Mutations in a nanobody designed against a resolvase HTH domain-containing protein

Target, a resolvase HTH domain-containing protein from Euryarchaeota: MKKIIAKNKKDLIKKLRTELSNNDEKIYINMRPSVDIMVEVLEHAPNVKYILCPKSLYAITSIRVKKALERVGVLLVPFGEGAGRPNKYDEETVGKLKKMYELGVPVKEISKSLKIPLRTVYHIANQEDFISEKQLLS

Starting nanobody: QVQLVESGGALVQPGGSLRLSCAASGFTISGALLRWYRQAPGKEREWVAGMLEDLGAISYEDSVKGRFTISRDDARNTVYLQMNSLKPEDTAVYYCNVRLLDNYWGQGTQVTVSS

Backbone model:
């Protein structure tokens, strides 16, 4: 599975154009699967079968996009645990939190930096994607 | 039996124009993902243009934007690539690609831009 992690939409498009190839069939992106992003994936990974994104971003993706991809044999797949309930923190803030956690930033420092209560940082960070990732990779 | 047959490749001078055609048989192209790729000798196949009607999307690789136009004719079940202002760096084998559940490729048609 190819994981494309970007800081913004411009960065994502650049990486999609340079890192994808004919051999990429399962692709994870860390950002909203908008029409223009899905087009970039389709163009630069001609054999793609699965496009994975965070569950919260999947949930807000239009049915039009999901159906158009399905018609051409591409599944948009929610990856990792769902948000459960929509967070009072936006998806960008949650993404920063999870990225900092993956990089080994102490939870206390994440809490201070993002102004999120310590217990909430633990809760969000411990929503694991690994079960879903392992299912998709198996 | 699905078949894609490209035609229209030729030798042309810089600044010239060509129109490539990709005739599909065995299915209708309506609703399909329609793409053109090209491959120069010793290079990987690269995306040139794409069309997906369901998303209202028509897109081009930056170096061909404004010069190339992808289109389709549903009555002839054919995809086109109009190539204007051709440059030597456009020299390649051009491949049509049509995707529904399966991913279909044509045999390629050679475009050579040289004086």
């Amino acid at each position: 599975m190819k994981k494309i992690i970007a800081k913004n939409k411009k960065d994502l498009i650049k990486k999609l154009r340079t890192e994808l190839s004919n051999n990429d069939e399962k692709i994870y992106i860390n950002m909203r699967p908008s029409v223009d992003i899905m087009v970039e994936v389709l163009e630069h990974a001609p054999n793609v079968k699965y496009i994975l994104c965070p569950k919260s971003l999947y949930a807000i993706t239009s049915i039009r996009v999901k159906k158009a991809l399905e018609r051409v044999g591409v599944l948009l797949v929610p990856f990792g645990e769902g948000a459960g309930r929509p967070n009072k923190y936006d998806e960008e803030t949650v993404g920063k939190l999870k990225k900092m956690y993956e990089l080994g930033v102490p939870v206390k420092e994440i809490s201070k930096s993002l102004k999120i209560p310590l217990r909430t940082v633990y809760h969000i960070a411990n929503q694991e994607d690994f079960i879903s990732e392992k299912q998709l990779l198996s | 039996q699905v078949q894609l047959v490209e035609s229209g490749g030729a030798l042309v001078q810089p600044g010239g124009s060509l129109r490539l055609s990709c005739a599909a048989s065995g299915f209708t192209i309506s609703g399909a993902l329609l793409r053109w790729y090209r491959q120069a000798p010793g290079k990987e196949r690269e995306w040139v243009a794409g069309m997906l009607e369901d998303l209202g999307a028509i897109s081009y690789e930056d170096s061909v934007k404004g010069r190339f136009t992808i289109s389709r004719d549903d009555a002839r079940n054919t995809v086109y690539l109009q190539m204007n202002s051709l440059k030597p760096e456009d020299t390649a084998v051009y491949y049509c690609n049509v995707r529904l559940l399966d991913n279909y490729w044509g045999q390629g048609t050679q475009v050579t831009v040289s004086s």

The site comprised helical target residues, including Val35, Val39, Leu42, Glu43 and a stretch from Arg64 to Val72, together with loops at Pro46 to Lys49 and Gly73 to Val74. Numbering is sequential along each chain and follows no antibody scheme. All structures and binding outcomes were computational predictions, and none was measured. Each candidate carried one mutation in the running best, initially the starting nanobody.

(1) Phenylalanine was put in place of Arg99, a CDR3 residue that hydrogen-bonded to the target backbone at Pro46, Val48, Val72 and Gly73. The prediction was that binding went down. Phe99 rested against target Val74, and other contacts shifted, with binder Leu100 and Leu101 engaging target Val72. These probably could not compensate for the hydrogen bonds, which a phenyl ring cannot donate.

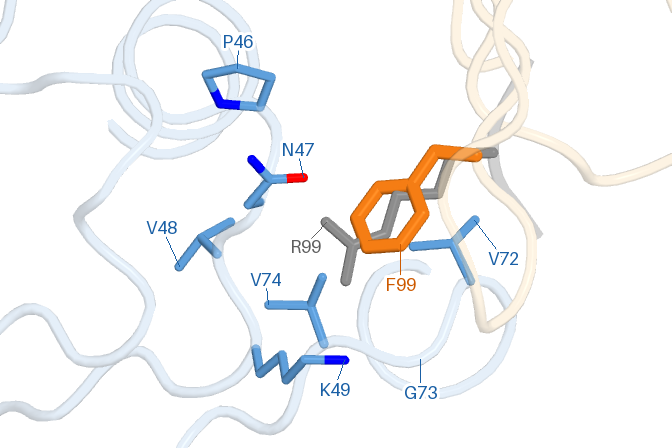
Phenylalanine (orange) in place of Arg99 (gray), with target residues (blue) including Pro46, Val48, Val72, Gly73 and Val74. Each close-up shows one of several predicted models, with close polar atoms joined by dashes; the discussion ignores those that don't recur across predictions.

(2) Serine in place of Arg99, the same backbone-binding residue, was evaluated next. This candidate was predicted to bind far more weakly than the running best. No reliable bound arrangement was obtained. Serine is presumably too short to span the target loops as arginine did.

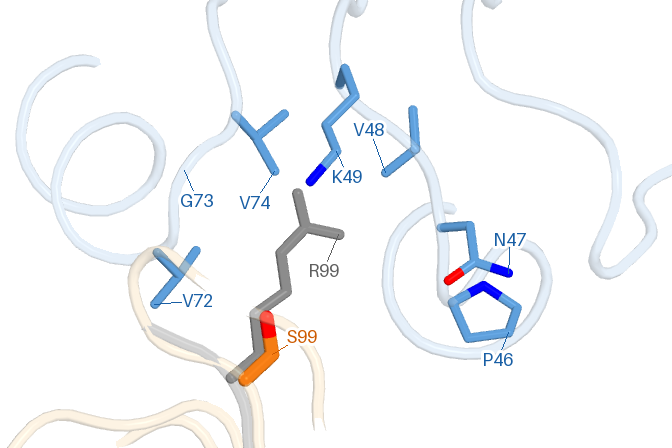
Serine in place of Arg99, with target Pro46, Val48, Val72 and Gly73.

(3) Isoleucine was put in place of Leu100, a CDR3 residue that only grazed target Arg71, Val72 and Gly73. Afterwards, the predicted affinity was about the same, and leucine was retained. Ile100 formed backbone-to-backbone hydrogen bonds with target Val72 and Gly73, but these brought no evident advantage.

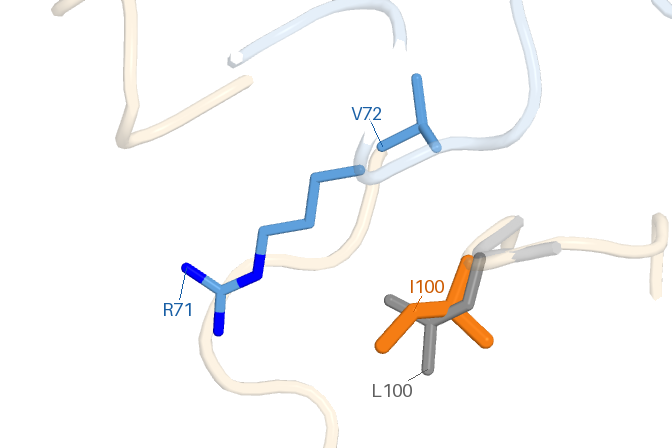
Isoleucine in place of Leu100, with target Arg71 and Val72.

(4) Aspartate was put in place of Gly56, which lay in CDR2 and had little contact with target Arg64. The calculation indicated that binding went up, and this candidate became the running best. Asp56 formed a salt bridge with that arginine. The gain probably came from supplying a complementary charge where there had been no side chain.

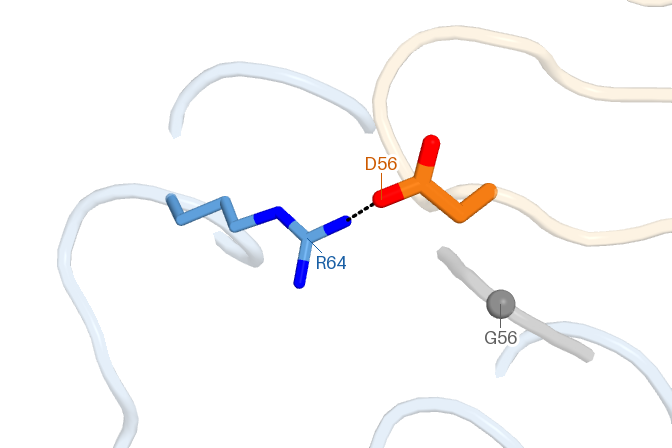
Aspartate in place of Gly56, with target Arg64.

(5) Phenylalanine was evaluated in place of Leu52, a CDR2 residue that scarcely reached target Leu42 and Val72. This candidate was predicted to bind more strongly and became the running best, carrying both Phe52 and Asp56. The ring packed against target Leu42, Ala68 and Val72, while binder Leu55 lost its packing on target Arg64. A nonpolar ring suits this patch, although the added contact need not have caused the gain.

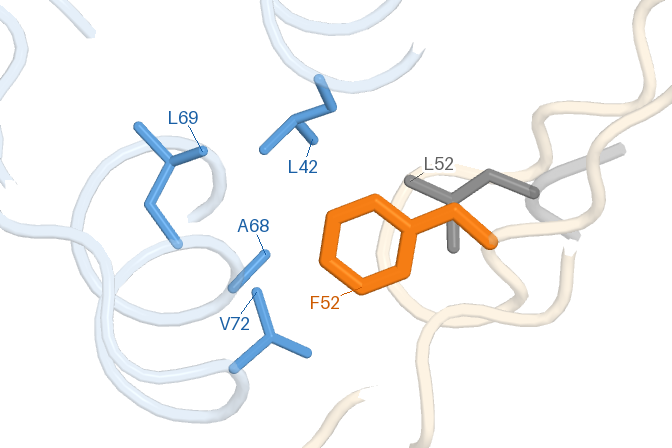
Phenylalanine in place of Leu52, with target Leu42, Ala68, Leu69 and Val72.

(6) Tyrosine was put in place of Asn103, which hydrogen-bonded from CDR3 to target Asn47 and the backbone of Pro46. With this mutation, the predicted affinity was much lower. Tyr103 lay against target Asn47 without either bond, and binder Trp47 gained contact with target His44. The compact amide apparently matched the loop's polar groups in a way the bulky ring could not.

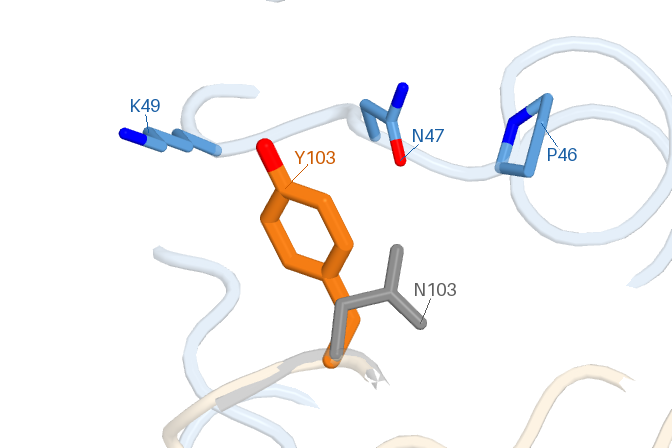
Tyrosine in place of Asn103, with target Pro46, Asn47 and Lys49.

(7) Isoleucine was put in place of Leu33, a CDR1 residue that packed against target Leu42. Binding was predicted to go down. Ile33 kept that contact and also touched target Val72, so the contacts did not explain the decline.

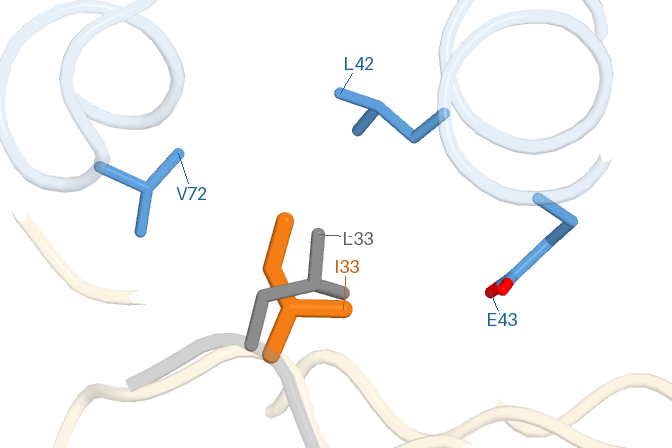
Isoleucine in place of Leu33, with target Leu42, Glu43 and Val72.

(8) Glutamate was evaluated in place of Asp54. This CDR2 aspartate formed a salt bridge with target Arg71, touched Ala68 and hydrogen-bonded through its backbone to Arg64. The candidate was predicted to bind about as strongly as the running best and was not adopted. Glu54 kept the salt bridge and backbone bond, and packed against target Arg71 instead of Ala68. The position seemed to accommodate the extra length.

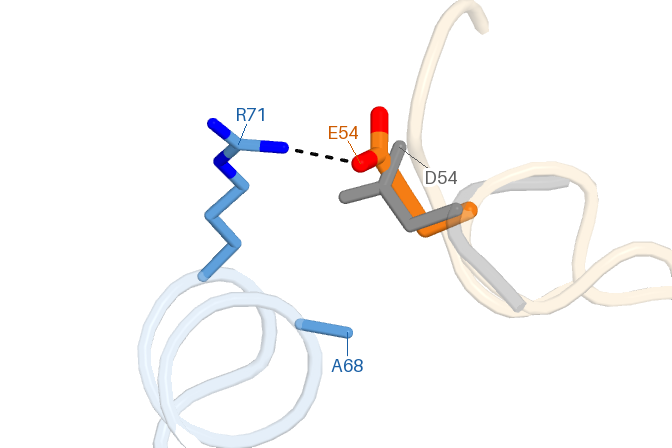
Glutamate in place of Asp54, with target Ala68 and Arg71.

(9) Isoleucine was put in place of Leu55, which sat in CDR2 against target Val35, Val65 and Ala68. After the mutation, the computed affinity was far lower. Ile55 lost those contacts and met target Met38 instead. Since the two residues are isomers, shape was the likely cause: branching next to the backbone may have fitted this hydrophobic surface poorly.

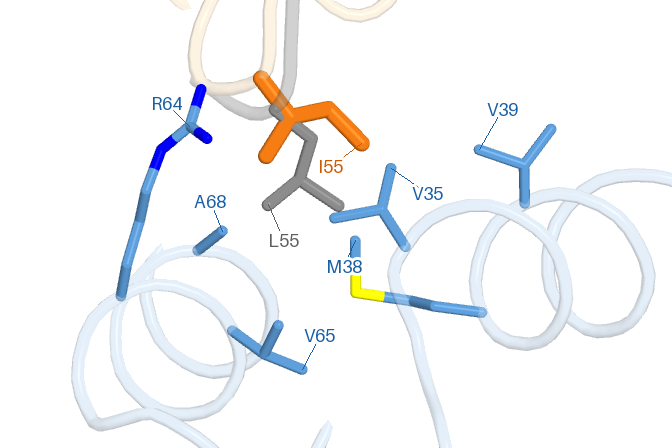
Isoleucine in place of Leu55, with target Val35, Met38, Val65 and Ala68.

(10) Valine was put in place of Phe52, whose ring contacted target Leu42, Ala68 and Val72. The predicted result was that binding stayed roughly flat, and phenylalanine was kept. Val52 only brushed target Val39, while binder Trp47 and Leu100 gained packing on target His44 and Arg71, respectively. These may have offset the loss, but ring packing was evidently dispensable, and side-chain size alone did not explain the results at position 52.

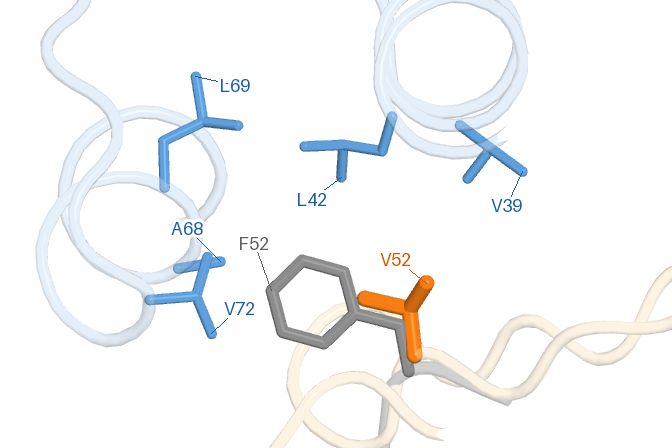
Valine in place of Phe52, with target Val39, Leu42, Ala68 and Val72.

(11) Asparagine was evaluated in place of Asp54, the salt-bridge partner of target Arg71. This candidate was expected to bind about as strongly as the running best, which stayed unchanged. The neutral Asn54 made only marginal contact with target Arg64, Ala68 and Arg71. Together with the glutamate result, this suggested that the salt bridge contributed little overall.

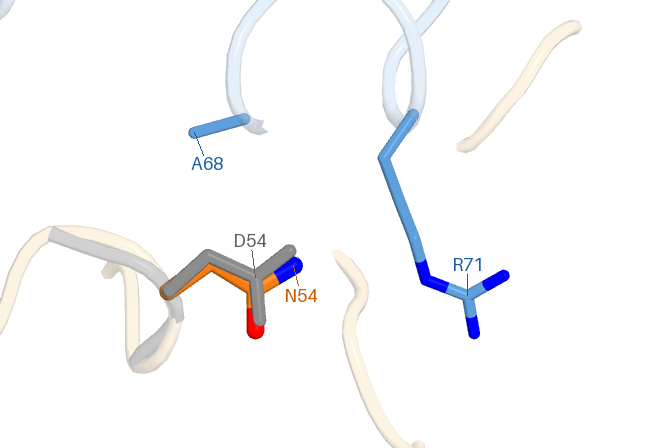
Asparagine in place of Asp54, with target Ala68 and Arg71.

(12) Leucine was put in place of Ser59, a CDR2 residue hydrogen-bonded to target Glu43. The modelled affinity was then lower. Leu59 packed against target Val39. Elsewhere, binder Trp47 gained a hydrogen bond to target Glu43, binder Arg35 packed against that glutamate, and binder Arg99 packed against target Val72. A small hydroxyl probably suited the carboxylate better than a nonpolar neighbor did, despite these adjustments.

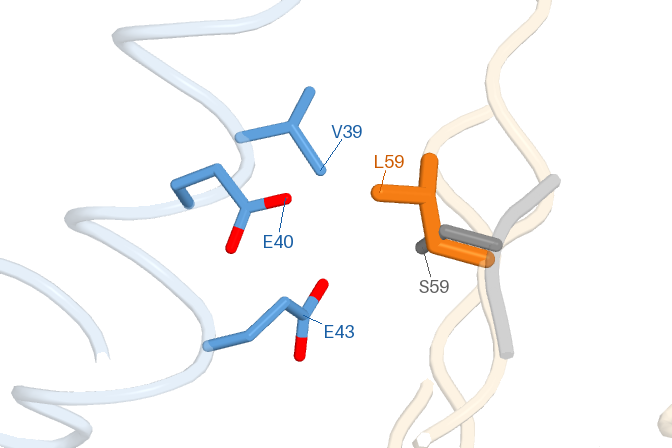
Leucine in place of Ser59, with target Val39, Glu40 and Glu43.

(13) Asparagine was put in place of Arg99, which bonded to the target backbone at Pro46, Val48, Val72 and Gly73. The prediction was that binding fell sharply. Of these partners, Asn99 bonded only to Val72, which it also packed against, while binder Leu100 and Leu101 engaged target Arg71. Polarity alone seemed insufficient without the reach and multiple donors of arginine.

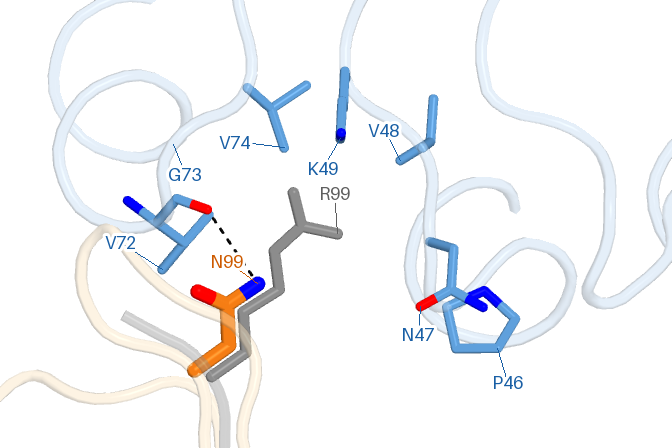
Asparagine in place of Arg99, with target Pro46, Val48, Val72 and Gly73.

(14) Glutamate was evaluated in place of Arg35, a CDR1 residue that hydrogen-bonded to the target backbone at Leu42 and Pro46 and packed against the proline. This candidate was predicted to bind much more weakly than the running best. Its position on the target could not be modelled with confidence. A carboxylate cannot donate hydrogen bonds to backbone carbonyls, and it may also have been repelled by target Glu43.

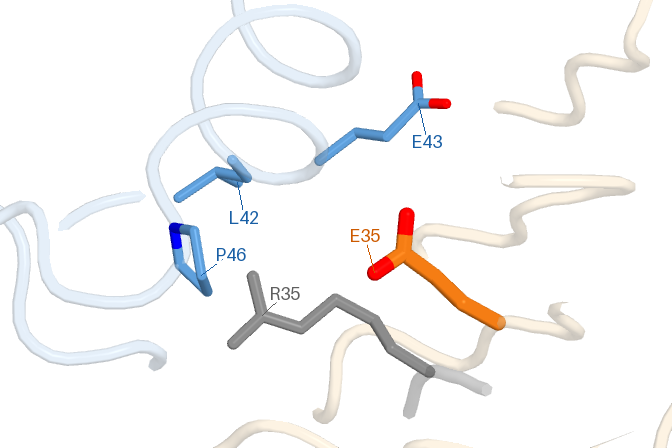
Glutamate in place of Arg35, with target Leu42, Glu43 and Pro46.

(15) Leucine was put in place of Arg35, the same partner of target Leu42 and Pro46. With leucine, the predicted affinity was far lower. Leu35 hardly reached target Leu42 and Glu43, although binder Trp47 and Arg99 gained packing on target His44 and Val72, respectively. Because an uncharged replacement also fared badly, loss of the arginine's contacts was a likelier common cause than repulsion.

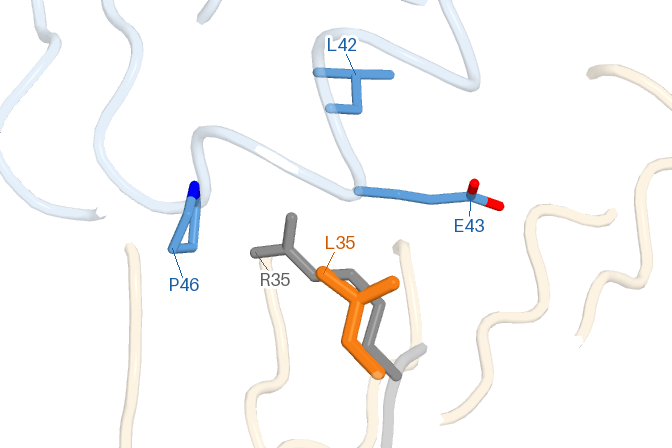
Leucine in place of Arg35, with target Leu42, Glu43 and Pro46.

(16) Proline was put in place of Ser59, the hydrogen-bond partner of target Glu43. The calculation indicated that binding dropped steeply. Pro59 packed against target Val39 and Glu43 but, like leucine, offered no hydrogen bond. Its constrained backbone may also have disturbed the nanobody locally, which could account for the larger loss.

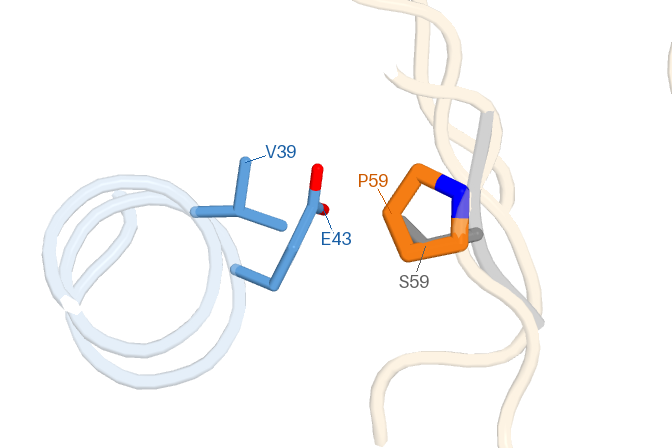
Proline in place of Ser59, with target Val39 and Glu43.

The best design overall was candidate 5, with phenylalanine in place of Leu52 and aspartate in place of Gly56. It was predicted to bind far more strongly than the starting nanobody, and its interface was modelled with confidence.

Final nanobody: QVQLVESGGALVQPGGSLRLSCAASGFTISGALLRWYRQAPGKEREWVAGMFEDLDAISYEDSVKGRFTISRDDARNTVYLQMNSLKPEDTAVYYCNVRLLDNYWGQGTQVTVSS

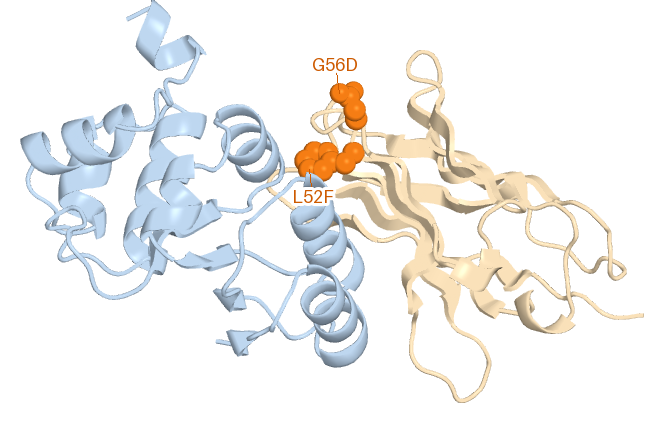
The final complex, with the target in pale blue, the nanobody in pale orange and the mutated side chains, Phe52 and Asp56, as orange spheres.

Overall, the predictions favored a binder that supplied hydrogen bonds to the target backbone around Leu42, Pro46, Val48, Val72 and Gly73. The long donor side chains of binder Arg35 and Arg99 and the compact amide of Asn103 filled this role, and every replacement tried was unfavorable. Binder Ser59 was preferred beside target Glu43, and an acidic side chain at binder position 56 was favored opposite target Arg64. The framework residues Tyr37, Trp47 and Trp105 also contacted target Glu43 or Pro46, but were not varied.

On the hydrophobic helical surface, the predictions favored leucine at binder positions 33 and especially 55. Phenylalanine was preferred to leucine at 52, although valine did about as well as phenylalanine, and positions 54 and 100 tolerated the conservative mutations tried. The mutations to avoid, on these predictions, were those that removed the hydrogen-bonding side chains at 35, 59, 99 or 103 or put isoleucine at 33 or 55, even when new packing contacts appeared.